A glutamate on a loop of the target, a nuclear transport factor 2 family protein from Hanstruepera, sits where the heavy chain (HC) and light chain (LC) of an antibody Fv both reach it. Every structure and binding effect described here is a computer prediction, not a measurement.

Target sequence: MKNTILSILFVFSINLISAQSQSGTTDIQEISETLMLYIDGTQNGKPEKLKKAFHPDFNLYTVTEEDSLRIRSGAKYVSNVKEGKISNRIGRIISIDYENDVAIAKVEILVANRIYTDYFLLLKYEGSWKIVHKSYTWKPAKS

Starting antibody: VH: DVQLQESGPSLVKPSQTLSLTCSVTGDSITNPLWSWIRKFPGNRLEYMGYVGKYERIDYNPSLKSRISITRDTSKNQYYLDLNSVTTEDTATYYCANNGMKYWGQGTLVTVSA VL: DIVLTQSPATLSVTPGNSVSLSCRASQSVDGRLHWYQQKSHESPRLLIKAASERISGIPSRFSGSGSGTDFTLSINSVETEDFGMYFCQQNDEPPWTFGGGTKLEIK

In silico complex, binder last:
């Protein structure tokens, strides 16, 4: 009884950890894949990857160097991506936080002498995670 | 209203550093953005770079190994340093505020031996 | 770099006539295109910002239009004070660039 209970609890604990890890990993992996579509799409000139990652009503927001609000549609952003053009961009997913069907993510993009910080909001609907919002800023890369 | 005034030498020898000062009145240079622009003989304008909020600096890649733009908020001034000048750097140099609405009067700098 | 191509390089006009100056960008600049006038011995003067927004104090005979890659500065009924150089400028993507200019001169 004691040895059987200990063996069951150990196996049950391992299975629970594996199930929890795999479930959390699945959602995190899916969100990461959506973010990687954005990173790869901009790095390698793949507008179809961007269209797949973005909700149709996705917009980007920033405060310009002139201290004005700039809003761009996802469609306009994609139209500026030249198919097949490789850029010197290095993207890193910094953090993902999610609850059910909503997520927030932070991505850094190193391009030229700038580090961009992108804050994304994502929603899961119709079976996939989509980017619905990006706000972003940048700082000099050389410190 | 905002006023900008360039100052510095009008003649610089090749290989030397061109150093200019922009003095600003009617606004603080802490934010937002402060630019340097030059006009070559033949009416070609070149945006050289800026200093802005959050230590942001952006230099024209054609100049980035030679150019430095800095500011002194206590004097309400910002500066252009251009190293290793050649006769091809002969131009009228302008400073300009955010949005390039207000410009200095310009200063002609001749690079000559 | 975004190249801004202005045409024509020189435009001769009789005062009272209307003209259009062209600026074409090598890629979309998302309406972040601005127009400047520079007369002899003067600093550049901002006329139009963001493709179409006339700056306060600029005469209504100046207007801007266009989006994406193709932009136009129109001057309705050119006056003698309008002669000089006209430049377009983009601040969409660094480095920020100017066009080569159009010289507006008396015919």
């Amino acid at each position: 009884m004691k040895n059987t209970i200990l063996s069951i609890l150990f196996v049950f604990s391992i299975n629970l950890i594996s199930a929890q890890s795999q479930s959390g990993t699945t959602d995190i992996q899916e969100i990461s894949e959506t973010l990687m579509l954005y990173i790869d799409g901009t790095q390698n000139g793949k507008p179809e990857k961007l269209k797949k990652a973005f909700h149709p009503d996705f917009n980007l927001y920033t405060v310009t160097e002139e201290d004005s609000l700039r809003i761009r549609s996802g469609a306009k952003y994609v139209s500026n991506v030249k198919e097949g053009k490789i850029s010197n961009r290095i993207g890193r997913i910094i953090s993902i936080d999610y609850e059910n069907d909503v997520a927030i993510a932070k991505v850094e993009i190193l391009v030229a002498n700038r580090i961009y910080t992108d804050y994304f909001l994502l929603l899961k609907y119709e079976g996939s995670w989509k980017i619905v919002h990006k706000s972003y800023t940048w700082k000099p890369a050389k410190s | 209203d905002v006023q900008l005034q360039e100052s510095g030498p009008s003649l610089v020898k090749p290989s030397q550093t061109l150093s200019l000062t922009c003095s600003v009145t009617g606004d603080s240079i802490t934010n937002p953005l402060w630019s340097w622009i030059r006009k070559f003989p033949g009416n070609r304008l070149e945006y050289m770079g800026y200093v802005g909020k959050y230590e942001r600096i952006d230099y024209n890649p054609s100049l980035k190994s030679r150019i430095s733009i800095t500011r002194d908020t206590s004097k309400n001034q910002y500066y252009l340093d251009l190293n290793s000048v050649t006769t091809e750097d002969t131009a009228t140099y302008y400073c300009a505020n955010n949005g390039m609405k207000y410009w200095g009067q310009g200063t002609l700098v001749t690079v000559s031996a | 770099d975004i190249v801004l191509t202005q045409s024509p390089a020189t435009l001769s006009v009789t005062p009272g006539n209307s003209v259009s100056l062209s600026c074409r960008a090598s890629q979309s600049v998302d309406g972040r295109l601005h127009w400047y006038q520079q007369k002899s011995h003067e600093s550049p003067r901002l006329l139009i910002k963001a493709a179409s927004e006339r700056i306060s104090g600029i005469p209504s005979r100046f207007s801007g239009s266009g989006s994406g890659t193709d932009f136009t500065l129109s001057i309705n009924s050119v006056e003698t004070e309008d002669f000089g150089m006209y430049f377009c400028q983009q601040n969409d993507e660094p480095p920020w660039t100017f066009g080569g200019g159009t010289k507006l001169e008396i015919k």

Numbering runs sequentially along each chain and follows no antibody scheme. The glutamate is target Glu66, flanked by the likewise acidic Glu65 and Asp67. The target also presents the basic Arg70, Lys76 and Arg114, and a strand bearing Thr137 and Trp138. Each trial compares an edit with the reference, the best design so far, beginning with the starting antibody.

## Trial 1

What does HC Leu33Ser, in CDR-H1, do to predicted binding?

Result: Predicted binding is essentially unchanged, and the reference stays. Leucine rests against target Glu65, whereas serine hydrogen bonds to that residue's backbone. HC Asn98 also moves its hydrogen bond from the backbone of target Glu66 to that of Glu65. The new polar contact may offset the lost packing.

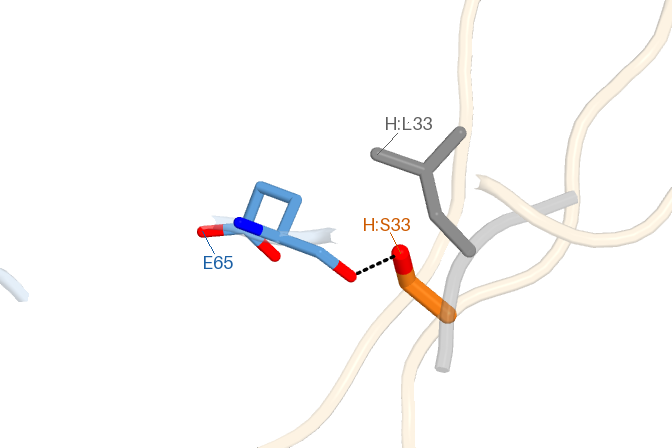
HC Leu33Ser beside target Glu65, with the old side chain in gray, the new one in orange and the target in blue. These views use one predicted model apiece and draw its polar contacts as dashes; the text follows the consensus of the predictions, so the two can differ.

## Trial 2

How does HC Arg56Glu, in CDR-H2, fare?

Result: Predicted binding is far weaker, and the edit is dropped. Arginine forms a salt bridge with target Glu65, lies against Glu65 and Trp138, and hydrogen bonds to Thr137 and the Trp138 backbone. The variant cannot be placed reliably on the target, so its contacts are unknown. A shorter, negative side chain probably forfeits this network and repels Glu65.

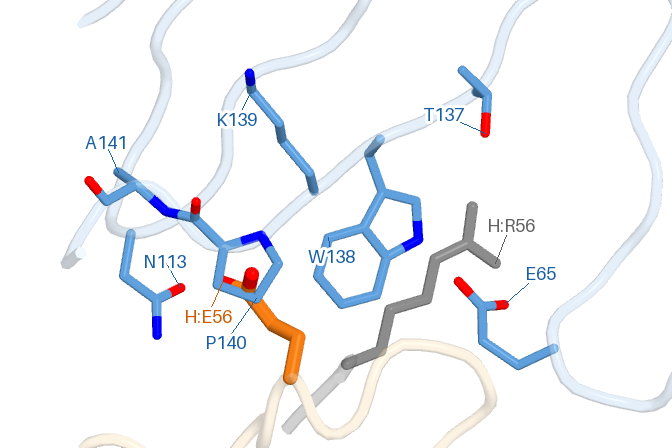
HC Arg56Glu, laid onto the reference's pose, with target residues including Glu65, Thr137 and Trp138.

## Trial 3

What follows from HC Lys53Arg, in CDR-H2?

Result: The edit leaves predicted binding about the same and is not kept. Lysine has no consistent target contact here, while arginine lies against target Asp67 and forms a salt bridge with it. An added charge pair need not bring a net gain, perhaps because both partners must shed water to form it.

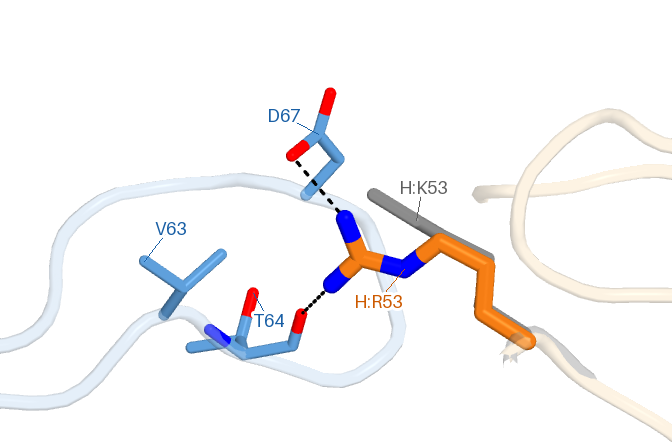
HC Lys53Arg with target Val63, Thr64 and Asp67.

## Trial 4

How does LC Pro94Glu, in CDR-L3, compare with the reference?

Result: It outperforms the reference in silico and takes its place. Proline only grazes target Arg114, but glutamate forms a salt bridge with it, and LC Trp96 gains packing against target Glu65. These gains appear to outweigh the cost of bringing a negative charge near Glu65.

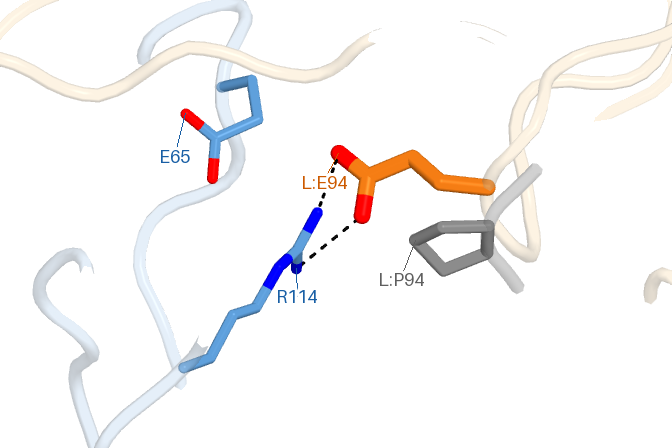
LC Pro94Glu with target Glu65 and Arg114.

## Trial 5

What is the effect of HC Asn98Phe, in CDR-H3?

Result: The edit is predicted to impair binding and is discarded. Asparagine sits against target Glu66 and hydrogen bonds to its backbone. The phenylalanine ring cannot form that bond and finds no stable contact, which plausibly explains the decline. HC Arg56 also loses its packing against target Glu65.

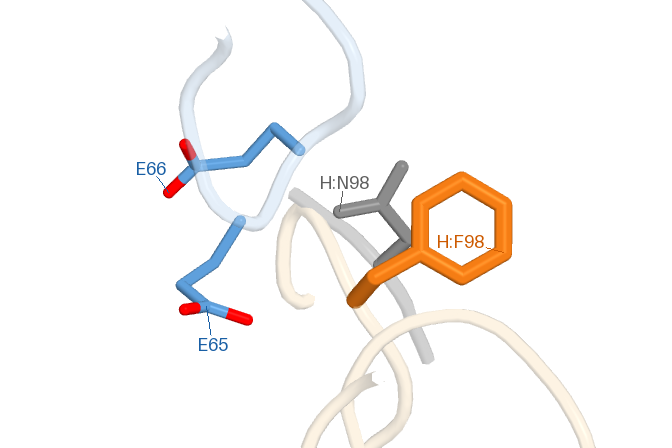
HC Asn98Phe with target Glu65 and Glu66.

## Trial 6

What happens with LC Asp30Glu, in CDR-L1?

Result: Predicted binding holds roughly level, so aspartate stays. Aspartate both touches target Lys76 and pairs with its charge. The longer glutamate still touches Lys76 but forms its salt bridge with target Arg70, apparently an even trade of basic partners.

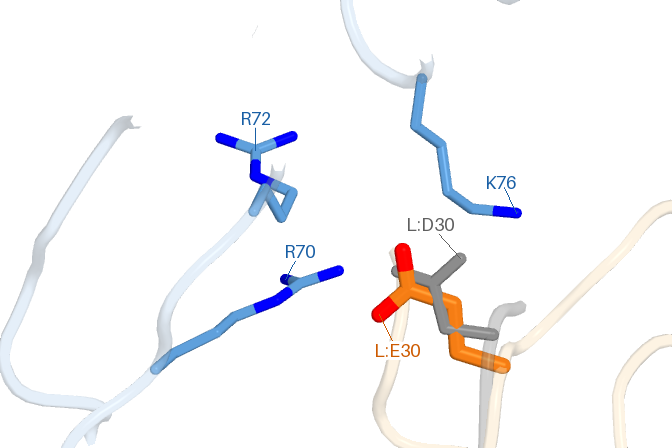
LC Asp30Glu with target Arg70, Arg72 and Lys76.

## Trial 7

What does HC Asp58Phe, in CDR-H2, do to predicted binding?

Result: Predicted binding is improved, and the edit joins LC Pro94Glu in the reference. Aspartate forms a salt bridge with target Arg114, which phenylalanine merely brushes, so the contacts do not explain the gain. One possibility is that, with LC Glu94 already paired to Arg114, a second acid nearby costs more than it contributes.

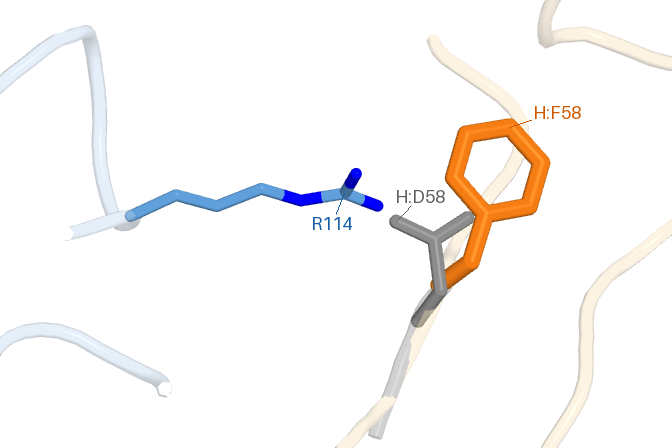
HC Asp58Phe with target Arg114.

## Trial 8

How does HC Glu55Asp, in CDR-H2, fare?

Result: There is no appreciable change in predicted binding, and the reference stands. Either acid makes only glancing contact with target Pro140, so shortening the side chain probably has little to disturb.

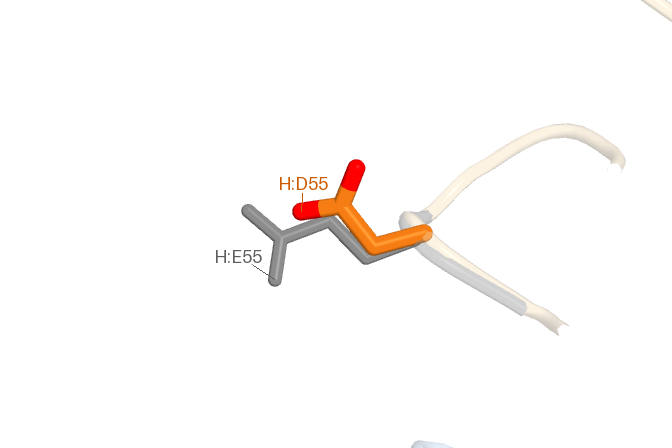
HC Glu55Asp, with no target residue near enough to be drawn.

## Trial 9

What does HC Asn98Phe do in the reference that now carries HC Phe58?

Result: Predicted binding is again reduced, and asparagine is retained. This time the ring does lie against target Glu66, but the hydrogen bond to its backbone is gone, and HC Pro32 loses contact with target Asp67. Both trials of this edit suggest that bulk is a poor substitute for that bond.

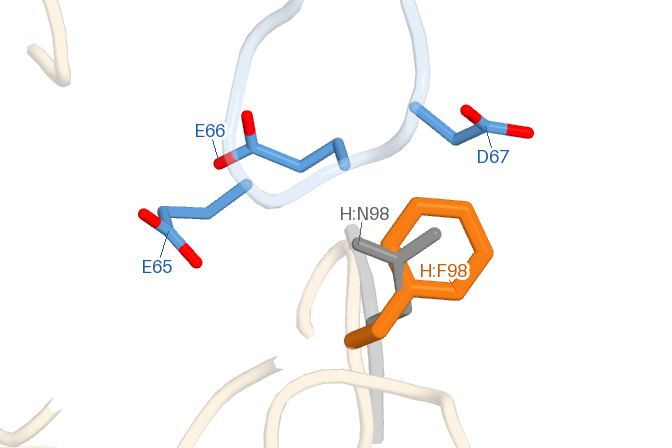
HC Asn98Phe with target Glu65, Glu66 and Asp67.

## Trial 10

How does HC Lys53Arg behave in the current reference?

Result: Predicted binding is about unchanged, and lysine remains. In this reference, lysine already forms a salt bridge with target Asp67. Arginine preserves the pairing and adds packing against the same residue, to no evident advantage.

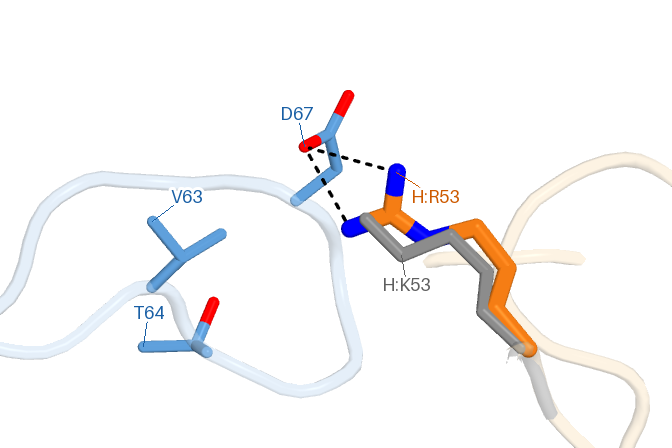
HC Lys53Arg alongside target Val63, Thr64 and Asp67.

## Trial 11

What follows from HC Leu33Arg, in CDR-H1?

Result: The variant underperforms in silico and is set aside. Arginine keeps leucine's contact with target Glu65 and adds packing and a salt bridge with Glu66. Its neighbours, however, lose packing: HC Pro32 with target Asp67, HC Arg56 with target Glu65, and LC Trp96 with target Glu66. The charge suits the acidic loop, but the long side chain seems to disrupt the surrounding fit.

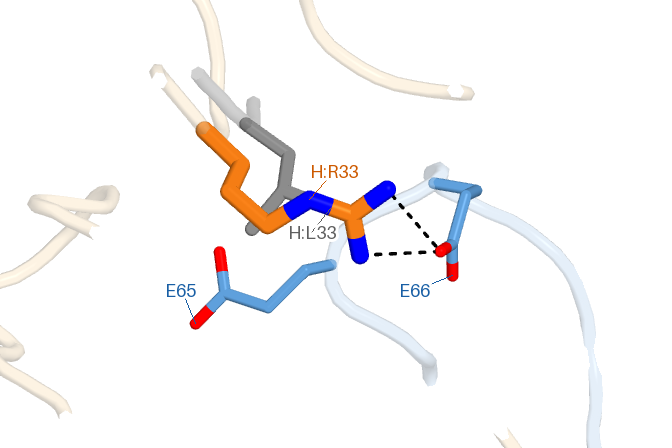
HC Leu33Arg with target Glu65 and Glu66.

## Trial 12

What is the effect of HC Leu33Ser on the current reference?

Result: Predicted binding stays much the same, and leucine is kept. Serine replaces packing against target Glu65 with hydrogen bonds to its backbone, including one from serine's own backbone. HC Arg56 and LC Trp96 lose the same packing as in the previous trial, so those losses alone need not weaken predicted binding. Here the hydrogen bonds may compensate.

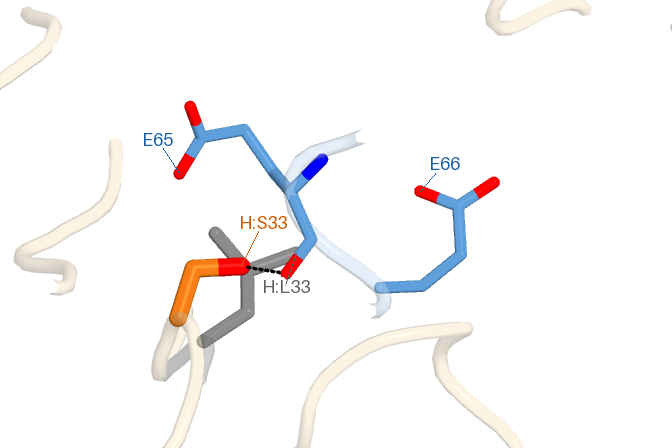
HC Leu33Ser with target Glu65 and Glu66.

## Trial 13

What happens with LC Glu94Pro, which restores the starting residue in CDR-L3?

Result: Predicted binding is weaker, so glutamate stays. The salt bridge with target Arg114 gives way to a faint contact. HC Arg56 also loses its packing and salt bridge with target Glu65, although HC Tyr50 gains a hydrogen bond to that residue. The reversal suggests that LC Glu94 still matters with HC Phe58 present.

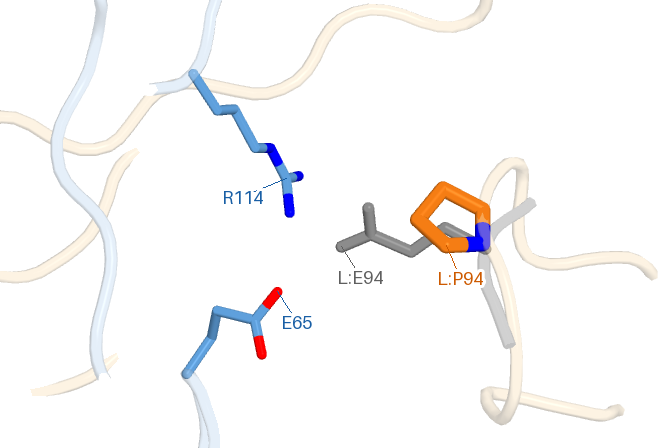
LC Glu94Pro with target Glu65 and Arg114.

## Trial 14

How does LC Glu94Asp compare with the reference?

Result: This edit is predicted to impair binding and is not adopted. Both acids form a salt bridge with target Arg114, so the contacts leave the difference unexplained. Glutamate's extra methylene may let the charges meet with better geometry or less strain.

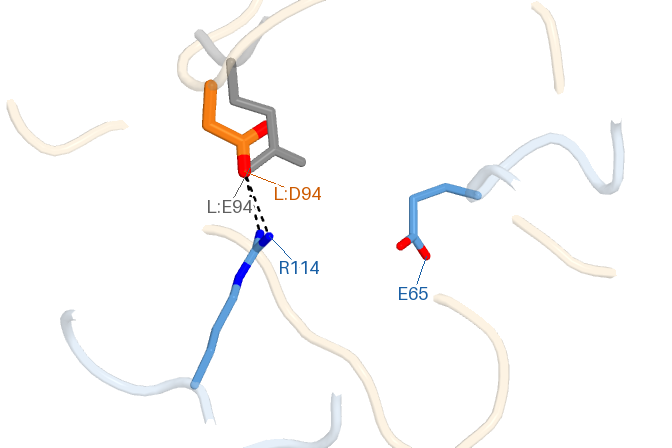
LC Glu94Asp with target Glu65 and Arg114.

## Trial 15

What does LC Val29Asp, in CDR-L1, do to predicted binding?

Result: Predicted binding is effectively unchanged, and valine is retained. Both side chains only skim target Lys76. The added acid gains no salt bridge, and neighbouring LC Asp30 loses its own with Lys76, which suggests that this pairing is not essential.

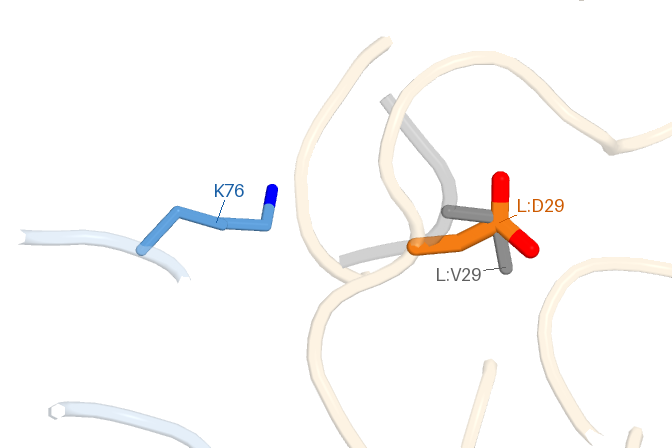
LC Val29Asp with target Lys76.

## What the target wants

The best design overall carries LC Pro94Glu/HC Asp58Phe. It outperforms the starting antibody in silico, and its interface is modelled with moderate confidence.

Final antibody: VH: DVQLQESGPSLVKPSQTLSLTCSVTGDSITNPLWSWIRKFPGNRLEYMGYVGKYERIFYNPSLKSRISITRDTSKNQYYLDLNSVTTEDTATYYCANNGMKYWGQGTLVTVSA VL: DIVLTQSPATLSVTPGNSVSLSCRASQSVDGRLHWYQQKSHESPRLLIKAASERISGIPSRFSGSGSGTDFTLSINSVETEDFGMYFCQQNDEEPWTFGGGTKLEIK

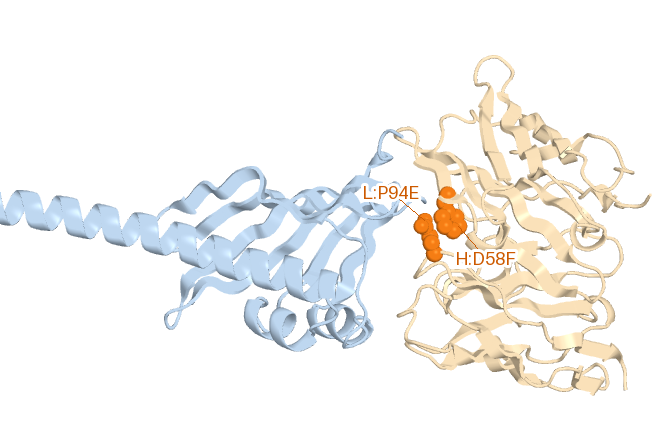
The whole final complex, with the target in pale blue, the antibody in pale orange and the side chains from LC Pro94Glu/HC Asp58Phe as orange spheres.

The predictions favor a binder that surrounds the target's acidic loop with closely fitting partners. HC position 56 is best served by arginine, whose long, positive side chain links target Glu65 to Thr137 and Trp138. At HC position 98, asparagine's hydrogen bond to the loop backbone appears preferable to an aromatic ring. HC position 33 accepts leucine or serine, and HC position 53 accepts lysine or arginine opposite target Asp67. LC Arg32, Asn91 and Trp96 also engage target Glu66, though no trial tests them.

Opposite the target's basic residues, the predictions favor well-placed acids. LC position 94 does best with glutamate facing target Arg114, and with that pair present, HC position 58 does better as phenylalanine than as aspartate. LC position 30 takes either acid near target Arg70 and Lys76, both of which pair with the untested LC Asp92.

The predictions argue against reversing the charge at HC position 56, placing phenylalanine at HC position 98 or arginine at HC position 33, and replacing LC Glu94 with proline or the shorter aspartate.